Design review: an antibody Fv against an Lcl C-terminal domain-containing protein

The surface this binder covers is largely apolar and built mostly from loops. Phe63, Phe65, Leu86, Pro87, Pro101, Leu121 and Leu128 supply the greasy area, Gly85 and Gly122 lie among them, and Arg33, Gln108, Gln114 and Asn119 add polar points near the edges. The target is an Lcl C-terminal domain-containing protein from Betaproteobacteria, and the sequence used may be only one domain of it. Every structure and every verdict on binding here is computed from modelled interfaces; none is measured.

Target sequence: MVYDRAADLTWLIDWNAAAGSAFDDGSSAQDGRMSWASAMAWADALQWGGVDDWRLPTAVPCFGFGCQNSEIGRLWYEVLGNRAGLPAVNTEPFEHVAFAPYWTGTAQAGAPAQAWYFNTLGGSQNLLPLAAQAHAVAVRQGDVLSQVPEPPMAWLALAGLAITACASRRLRPAAQP

The binder is an antibody Fv, a heavy-chain and a light-chain variable domain, each numbered sequentially from its own first residue.

Starting binder, the first baseline: VH: EVQLVESGGGLVQPKGSLKLSCAASGFTFSIFEMNWVRQAPGKGLEWVARIEDKTLDYVTYYADSVKDRFTISRDDSQSMLYLQMNNLKTEDTAMYYCVRDNSDYWGQGTSVTVSS VL: DIQMTQSPASLSASVGETVTITCRASGNIYKNLAWFQQKQGKSPQLLVYNANTLKDGVPSRFSGSGSGTQYSLKINSLQPEDFGSYYCQHLTFFPYTFGGGTKLEIK

The predicted pose of the binder on its target:
């Protein structure tokens, strides 16, 4: 997991994590490309790093290159320093980044209905019909890296450390939208 | 600098064929979707066709007026865009422009005249 | 198909005046609207994209506004080089239709 302090967002480190899952409903069950509905369902079902409030990144309507106000766009341009309309060169610390369209969780009404995607090939943002196939990555609000596993209460009682149960309260990310 | 140079226009009879080319330079061609737009003499602009990049499987779109007669294609290794025009009609007489992506750069155009 | 209705079809104005050209879409185009200038005998050039974002190098006297189905291009303090035709285009749904154009004549 990767925490972006300025945005207060935690990103999944593996940008191909849905590949081979039941949600990978593209032309191959191994390619990590899926419909928008499947990408949304994948993020909703994801449990990773002790949290389950994962979602697709959001978009602000913006067409073309240099769209920096969307969650992926801000990460891509501002945090990672990639340049619009040029091949992407900065992906660390993320793993398995496809240089291809990634879905956002932001749909747009129309005929047909569409959703925003961000193409990491050159940094463009546009709309695709919901049945089209694109990759997915997950994000959530807040930091999870400061969490420590809570010790079992039986352990604390056996060790005679009931005081530590009161004093060792961890900060916890909100498990909320 | 971004440059788009069209060629292949000319005079052709109805039901004839013509192939337009667009040579692109000054940018990474393979990243960008590409279009053809036309303008009949003394008339407004009409979008003709679009081809997506490789990451969208090179999907193509056409205006109804040219569907099944025109074919857009690209060669990313040579930075070339093409428009194959078959079964030409007098209504296809226009200046044809090579247009990058969401219309941010336009070539100078190549003239097509369909006349008997 | 989305139809783009552009008005006025022609417009005469003096240097230094402010003019406004409008485009109405037959359905919501979600701000994916561009404005172009075409001078006599030349290809069109992009002025504004995403309804209100000025392309680099375009003078700040040009501005775009609007949302939904209603959009405008405003040219403050007209200059002699602003003479020509102006077009809007939506880029939301295929086909990517253009407005009928506005011919701007400087007197």
């Amino acid at each position: 997991m990767v925490y972006d302090r300025a945005a207060d967002l935690t990103w999944l480190i593996d940008w191909n994590a849905a590949a081979g899952s039941a949600f990978d409903d593209g032309s191959s069950a191994q390619d990590g490309r899926m419909s928008w509905a499947s990408a949304m369902a994948w993020a909703d079902a994801l449990q990773w790093g002790g949290v389950d409030d994962w979602r697709l990144p959001t978009a602000v309507p913006c067409f073309g290159f240099g769209c920096q106000n969307s969650e992926i766009g801000r990460l891509w341009y501002e945090v990672l320093g990639n340049r619009a309309g040029l091949p992407a060169v900065n992906t660390e610390p993320f793993e398995h980044v496809a240089f291809a369209p990634y879905w956002t969780g932001t749909a747009q009404a129309g005929a047909p209905a569409q959703a925003w995607y961000f193409n990491t090939l050159g940094g463009s943002q546009n709309l695709l019909p919901l049945a089209a196939q694109a990759h997915a990555v997950a994000v959530r609000q807040g930091d999870v890296l400061s969490q420590v596993p809570e010790p079992p209460m039986a352990w604390l009682a056996l060790a005679g450390l009931a005081i530590t149960a009161c004093a060792s309260r961890r900060l916890r990310p909100a498990a909320q939208p | 600098e971004v440059q788009l140079v069209e060629s292949g226009g000319g005079l052709v009879q109805p039901k004839g064929s013509l192939k337009l080319s667009c040579a692109a330079s000054g940018f990474t061609f393979s990243i960008f979707e590409m279009n053809w737009v036309r303008q009949a003499p003394g008339k407004g602009l009409e979008w003709v066709a679009r081809i997506e990049d490789k990451t969208l499987d090179y999907v193509t779109y056409y205006a109804d007026s040219v569907k099944d007669r025109f074919t857009i294609s690209r060669d990313d290794s040579q930075s070339m865009l093409y428009l194959q025009m078959n079964n030409l009609k007098t209504e296809d007489t226009a200046m044809y422009y090579c247009v990058r992506d969401n219309s941010d750069y336009w070539g100078q155009g190549t003239s097509v005249t369909v006349s008997s | 198909d989305i139809q783009m209705t552009q008005s006025p079809a022609s417009l005469s104005a003096s240097v230094g005046e402010t003019v406004t050209i409008t485009c109405r879409a037959s359905g919501n185009i979600y701000k994916n609207l561009a404005w172009f200038q075409q001078k006599q005998g030349k290809s069109p050039q992009l002025l504004v994209y995403n309804a209100n974002t000025l392309k680099d190098g375009v003078p700040s006297r040009f501005s775009g506004s609007g949302s939904g189905t209603q959009y405008s291009l405003k040219i403050n303090s007209l200059q002699p080089e602003d003479f020509g035709s102006y077009y809007c285009q939506h880029l939301t749904f295929f086909p990517y239709t253009f407005g009928g154009g506005t011919k701007l004549e400087i007197k």

In the starting model, heavy-chain Ile31, in the first heavy-chain loop, sits against target Phe65, Leu86, Pro87, Leu121 and Gly122. Its neighbour Phe32 meets Phe65 and Gly85. In the second heavy-chain loop, Thr55 and Leu56 cover the area around Pro101, while Asp57 forms a salt bridge with target Arg33. The light chain works mainly around Phe63 and Gln108. Each candidate below alters the baseline of the moment and replaces it only if predicted to bind better.

Here alanine in place of heavy-chain Ile31, together with glutamate in place of light-chain Tyr30, is examined. Binding to the target is predicted to be greatly diminished, so the baseline stays. Ile31 fills the apolar patch around target Leu86, and Tyr30 lies on Gln108 and hydrogen-bonds to the backbone of Ala109. The model finds no dependable placement for the altered binder. Alanine's small size and glutamate's charge may both hurt, but the pair cannot be separated.

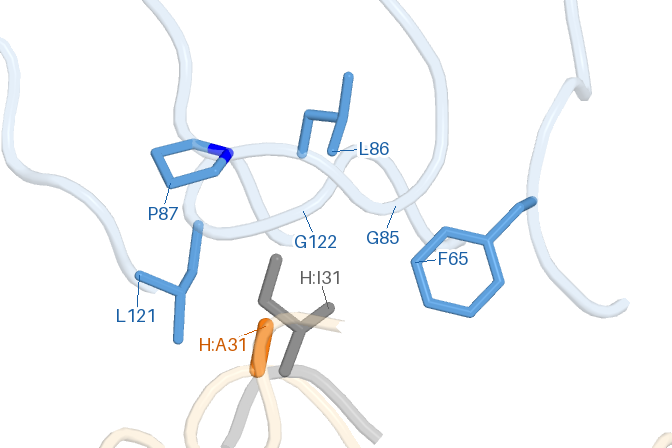
Alanine (orange) replaces heavy-chain Ile31 (gray) near target Phe65, Gly85, Leu86, Pro87, Leu121 and Gly122 (blue). Here and below, any dashes link polar atoms that lie close in one sampled model; a bond that most other predictions lack is treated as absent in the text.

Outcome of asparagine in place of heavy-chain Ile31 with glycine in place of heavy-chain Leu56: computed to destabilize the complex with the target severely. The baseline is kept. Ile31 covers the Leu86 patch and Leu56 lies on target Pro101 and Leu128; with both changed, no reliable pose emerges. A polar side chain in one place and none in the other probably leave the apolar surface poorly covered, though the shares are unknown.

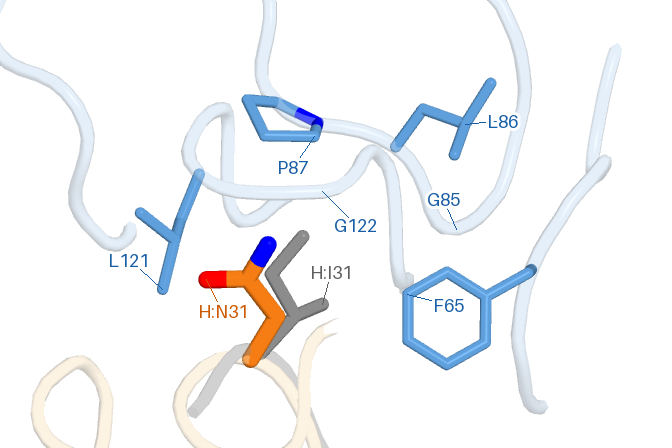
Asparagine in place of heavy-chain Ile31, laid onto the earlier design's pose, with target Phe65, Gly85, Leu86, Pro87, Leu121 and Gly122.

Carrying phenylalanine in place of heavy-chain Thr55, the binder is predicted to be a much weaker binder than the baseline, which remains. Thr55 touches target Ala100, Pro101 and Leu121 and hydrogen-bonds with Asn119. The model no longer settles on a placement with phenylalanine, plausibly because the ring is too bulky here and cannot replace the hydrogen bond.

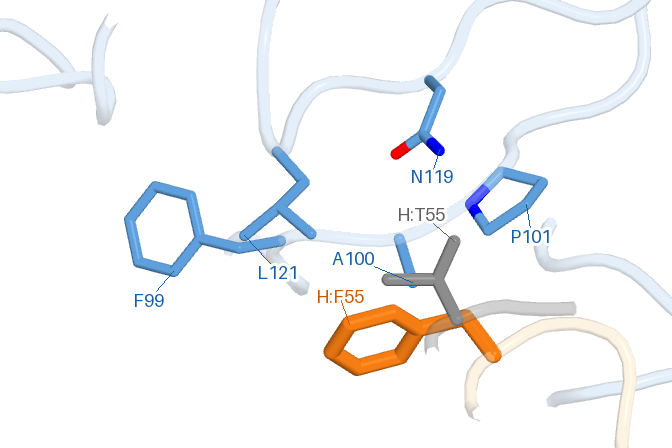
Phenylalanine in place of heavy-chain Thr55, near target Phe99, Ala100, Pro101, Asn119 and Leu121.

Glutamate in place of heavy-chain Ile31 appears, by prediction, to impair binding to the target badly, and the baseline holds. This change stands alone, so the loss belongs to position 31. The isoleucine's contacts with Phe65, Leu86, Pro87, Leu121 and Gly122 give way to a model without a trustworthy pose. A likely reason is that a negative charge is poorly suited to so apolar a patch.

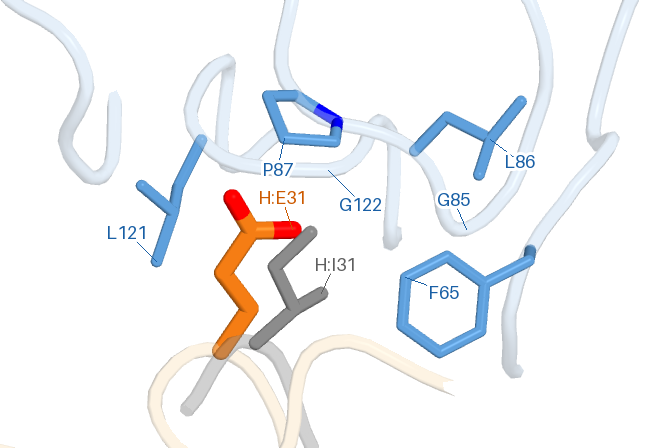
Glutamate in place of heavy-chain Ile31, laid onto the earlier design's pose, with target Phe65, Gly85, Leu86, Pro87, Leu121 and Gly122.

Here glycine in place of heavy-chain Ser103 is examined. Binding to the target is predicted to be enhanced by it, and this candidate becomes the baseline. Position 103 is in the third heavy-chain loop, and neither serine nor glycine keeps a lasting contact with the target. The contacts therefore do not explain the gain.

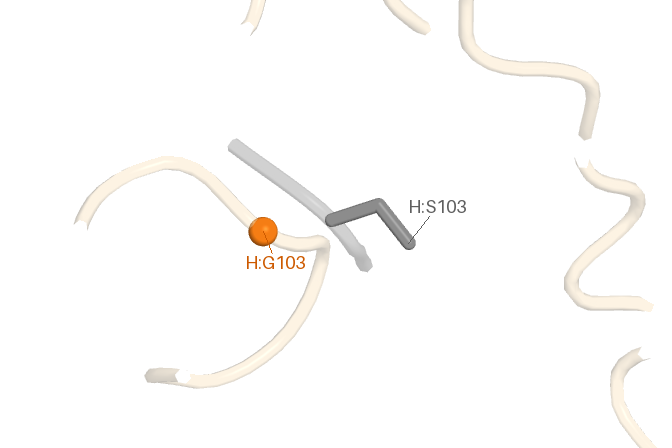
Glycine in place of heavy-chain Ser103, with no target residue close enough to be drawn.

Outcome of asparagine in place of light-chain Lys31: computed to leave the complex with the target essentially unchanged. The baseline, with Gly103, stays. The residue is in the first light-chain loop, next to Tyr30, but neither version makes a lasting contact. Removing the positive charge seems to matter little at a position that does not engage the target.

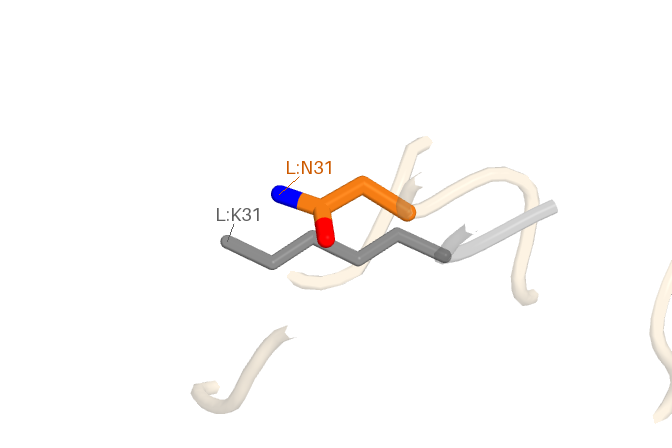
Asparagine in place of light-chain Lys31, with no target residue close enough to be drawn.

Carrying valine in place of heavy-chain Leu56, the binder is predicted to be far weaker than the baseline, which is retained. Valine still reaches target Pro101 and Leu128, as leucine does, but the whole pose shifts. Light-chain Asn50 gains contact with Cys62, while heavy-chain Thr28 loses Pro87. The shorter side chain may fill its space less well, though the surviving contacts do not account for so large a drop.

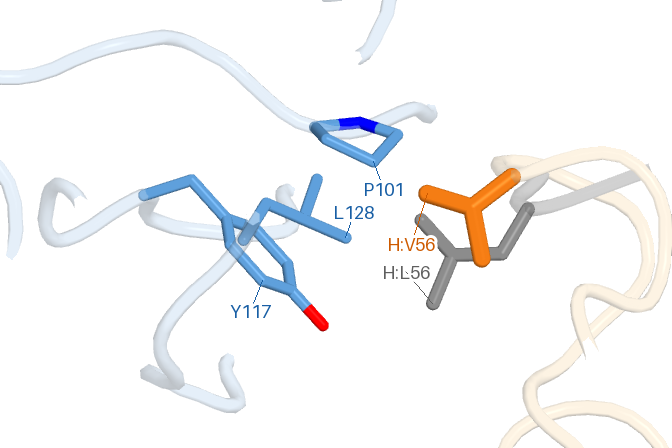
Valine in place of heavy-chain Leu56, near target Pro101, Tyr117 and Leu128.

Aspartate in place of light-chain Asn52 appears, by prediction, to have almost no effect on binding to the target, so the baseline stands. Position 52 is in the second light-chain loop, near the contacting Asn50, but itself holds no steady contact before or after. Its added negative charge probably meets little of the target.

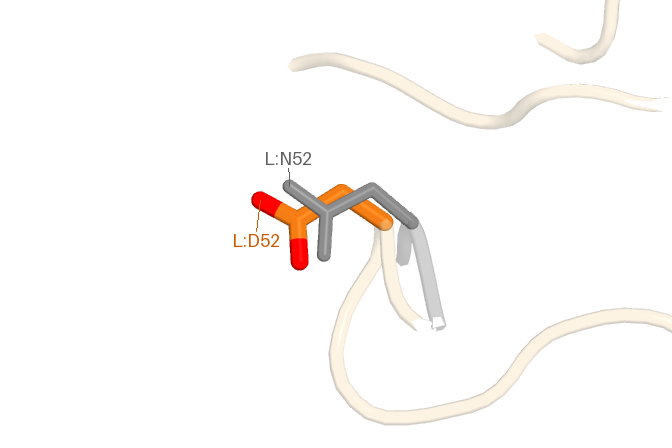
Aspartate in place of light-chain Asn52, with no target residue close enough to be drawn.

Here serine in place of heavy-chain Glu33 is examined. Binding to the target is predicted to be about the same, and the baseline is not replaced. Although Glu33 follows Ile31 and Phe32, it makes no lasting contact, and neither does serine. Losing the charge and some bulk seems to cost nothing appreciable.

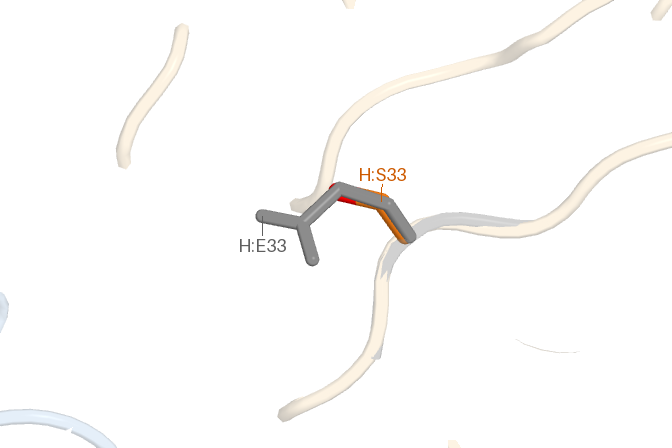
Serine in place of heavy-chain Glu33, with no target residue close enough to be drawn.

Outcome of histidine in place of heavy-chain Asp101 with glycine in place of light-chain Asn32: computed to stabilize the complex with the target. This candidate becomes the baseline. Asp101, in the third heavy-chain loop, only grazes target Phe65, whereas histidine lies fully against it. Glycine at light-chain position 32 gives up most of the contact with Phe63, but light-chain Thr92 now meets Phe63 and Phe93 meets Gln114. An aromatic ring plausibly suits Phe65 better than a charged carboxylate, yet the gain belongs to the pair.

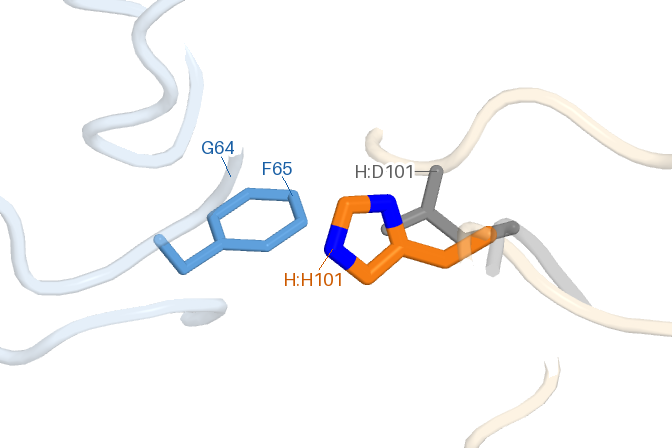
Histidine in place of heavy-chain Asp101, near target Gly64 and Phe65.

Carrying tyrosine in place of heavy-chain Ile31, the binder is predicted to be weaker than the baseline, which stays. Tyrosine keeps contact with Leu86, Pro87, Leu121 and Gly122 and adds Gly85, but loses Phe65. Its larger, partly polar side chain probably fits the patch less well than isoleucine, even though it covers much of the same ground.

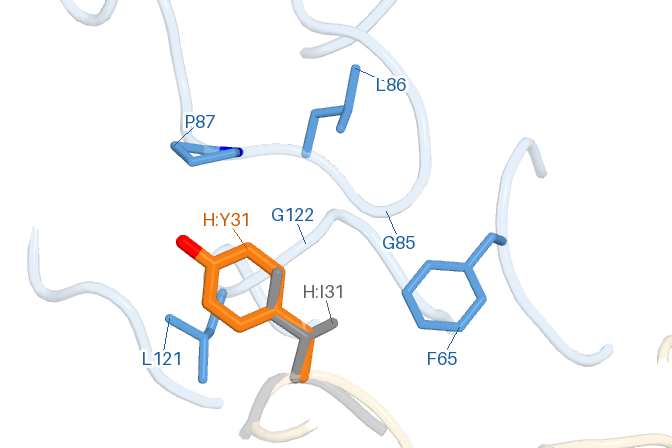
Tyrosine in place of heavy-chain Ile31, near target Phe65, Gly85, Leu86, Pro87, Leu121 and Gly122.

Arginine in place of heavy-chain Thr28 appears, by prediction, to impair binding to the target, and the baseline is unchanged. Thr28 has only a light touch on Pro87; arginine makes a fuller one. Meanwhile heavy-chain Ile31 loses Leu86, Pro87 and Gly122. The long, charged side chain may crowd its more valuable neighbour.

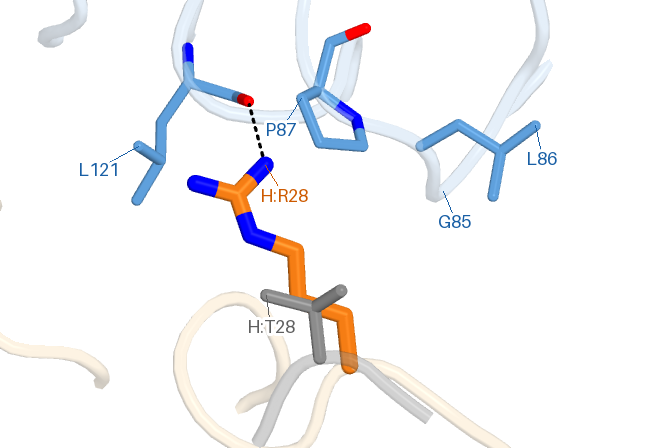
Arginine in place of heavy-chain Thr28, near target Gly85, Leu86, Pro87 and Leu121.

Here leucine in place of light-chain Tyr30 is examined. Binding to the target is predicted to be enhanced by it, and this candidate becomes the baseline. In the preceding baseline, Tyr30 lies on Gln108 alone. Leucine keeps that contact and adds Phe63, an apolar pairing that offers a likely reason for the gain.

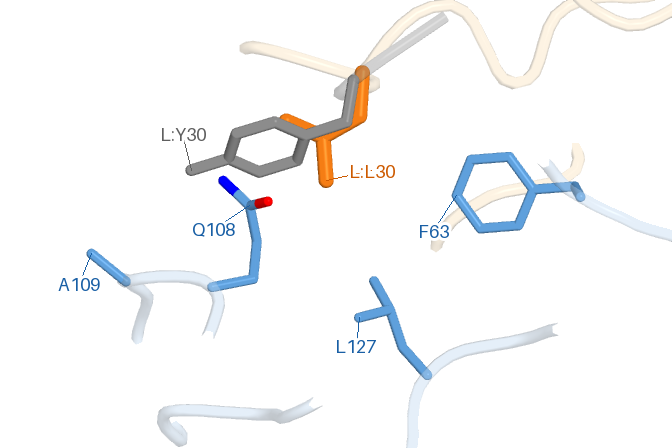
Leucine in place of light-chain Tyr30, near target Phe63, Gln108, Ala109 and Leu127.

Outcome of serine in place of light-chain Thr92: computed to leave the complex with the target much as it was. The baseline, now with Leu30, stays. Both residues, in the third light-chain loop, rest against target Phe63. Both are small and carry a hydroxyl, so the lost methyl group is probably of little consequence.

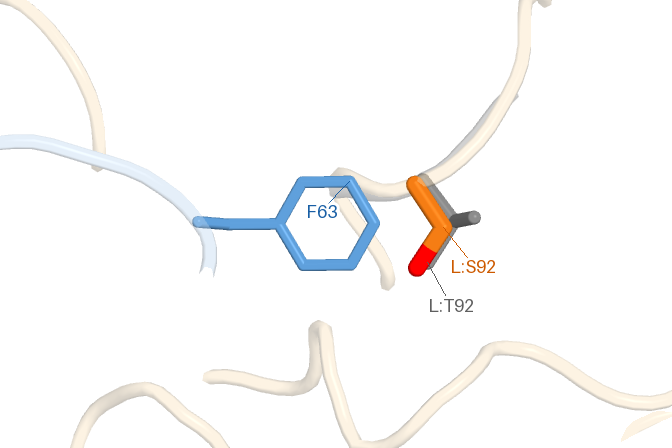
Serine in place of light-chain Thr92, near target Phe63.

Carrying methionine in place of heavy-chain Asp57, the binder is predicted to be no different from the baseline in any meaningful way, and the baseline is kept. Asp57 forms a salt bridge with target Arg33, while methionine has only a marginal contact there. The lost charge pairing apparently contributes little to the predicted binding.

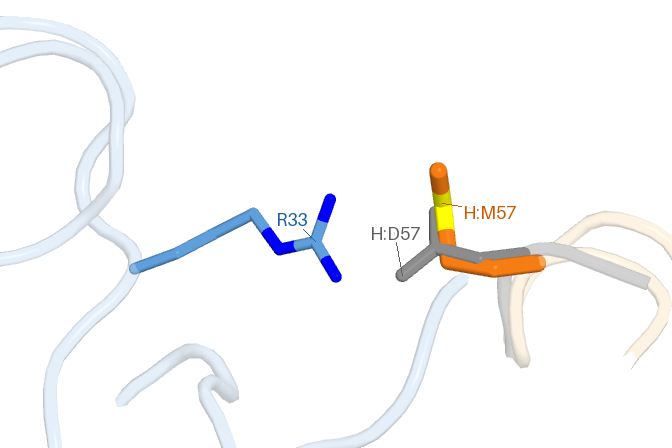
Methionine in place of heavy-chain Asp57, near target Arg33.

Aspartate in place of heavy-chain Phe32 together with isoleucine in place of heavy-chain Leu56 appears, by prediction, to impair binding to the target severely; the baseline remains. Aspartate keeps Phe65 but loses Gly85. Isoleucine keeps Pro101 and Tyr117 but loses Leu128. Nearby Ile31 also lets go of Phe65, Pro87 and Gly122. Charge at 32 and altered shape at 56 may each contribute, but this candidate cannot divide the blame.

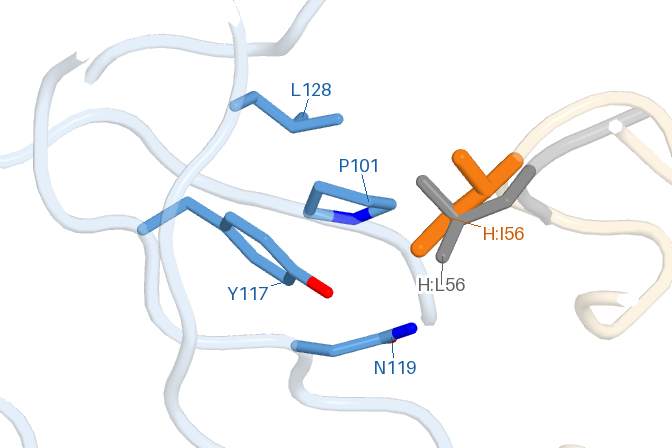
Isoleucine in place of heavy-chain Leu56, near target Pro101, Tyr117, Asn119 and Leu128.

Here arginine in place of heavy-chain Thr28 is examined again, now on the baseline with light-chain Leu30. Binding to the target is predicted to be diminished by it, and the baseline stays. Both residues meet Pro87, but with arginine, Ile31 loses Phe65 and Pro87. As before, bulk and charge at 28 may disturb the neighbouring isoleucine.

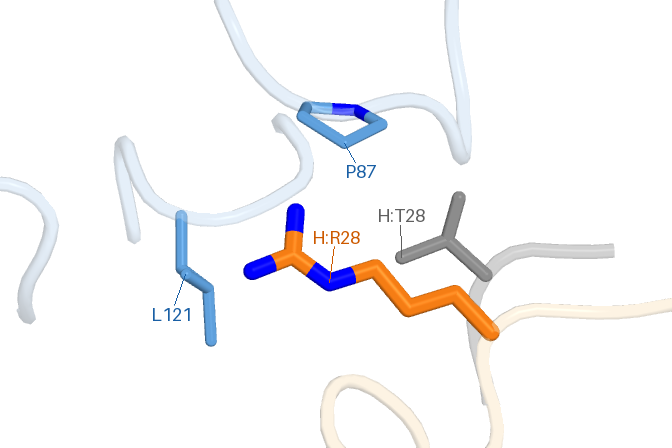
Arginine in place of heavy-chain Thr28, near target Pro87 and Leu121.

The best design overall is therefore the last baseline, which carries Gly103 and His101 in the heavy chain and Gly32 and Leu30 in the light chain. It is predicted to bind far better than the starting binder.

Final binder: VH: EVQLVESGGGLVQPKGSLKLSCAASGFTFSIFEMNWVRQAPGKGLEWVARIEDKTLDYVTYYADSVKDRFTISRDDSQSMLYLQMNNLKTEDTAMYYCVRHNGDYWGQGTSVTVSS VL: DIQMTQSPASLSASVGETVTITCRASGNILKGLAWFQQKQGKSPQLLVYNANTLKDGVPSRFSGSGSGTQYSLKINSLQPEDFGSYYCQHLTFFPYTFGGGTKLEIK

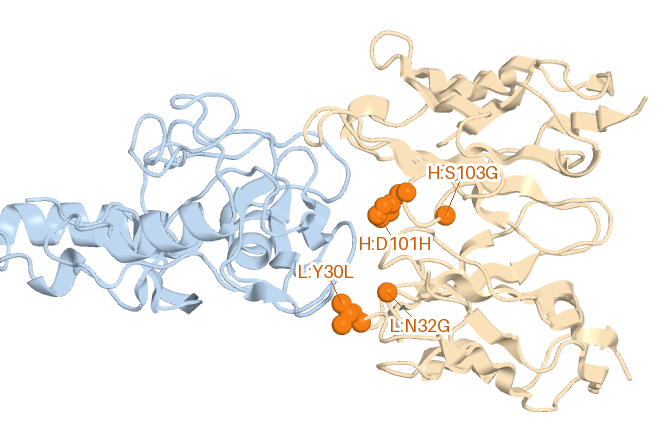
The final complex, with the target in pale blue, the binder in pale orange and the side chains that differ from the start as orange spheres.

What this target wants, as far as the predictions go, is close apolar coverage from the heavy chain. They favor isoleucine at position 31, against Phe65, Leu86, Pro87, Leu121 and Gly122: glutamate alone is much worse, tyrosine is worse, and alanine and asparagine fail in company with other changes. They favor leucine at 56, against Pro101, Tyr117 and Leu128; valine alone is costly, while glycine and isoleucine were seen only in pairs. At 55 they favor threonine, small and able to hydrogen-bond with Asn119, over phenylalanine. At 28 they favor threonine over arginine, which twice costs Ile31 some of its contacts. Phe32 looks worth keeping, but its only replacement, aspartate, came with another change.

On the light chain, the predictions favor an apolar leucine at 30, bridging Phe63 and Gln108; glutamate there was seen only in a failing pair. Histidine at heavy-chain 101 and glycine at light-chain 32 are favored together, with neither proven alone. Glycine at heavy-chain 103 helps for reasons the contacts do not show. The salt bridge from Asp57 to Arg33 appears dispensable, at least to methionine, and light-chain 92 accepts serine as readily as threonine. Heavy-chain 33 and light-chain 31 and 52 tolerate the single changes tried, so they offer room for adjustment but little evident leverage. Above all, the predictions advise against placing charge or excess bulk where it displaces Ile31 from its patch.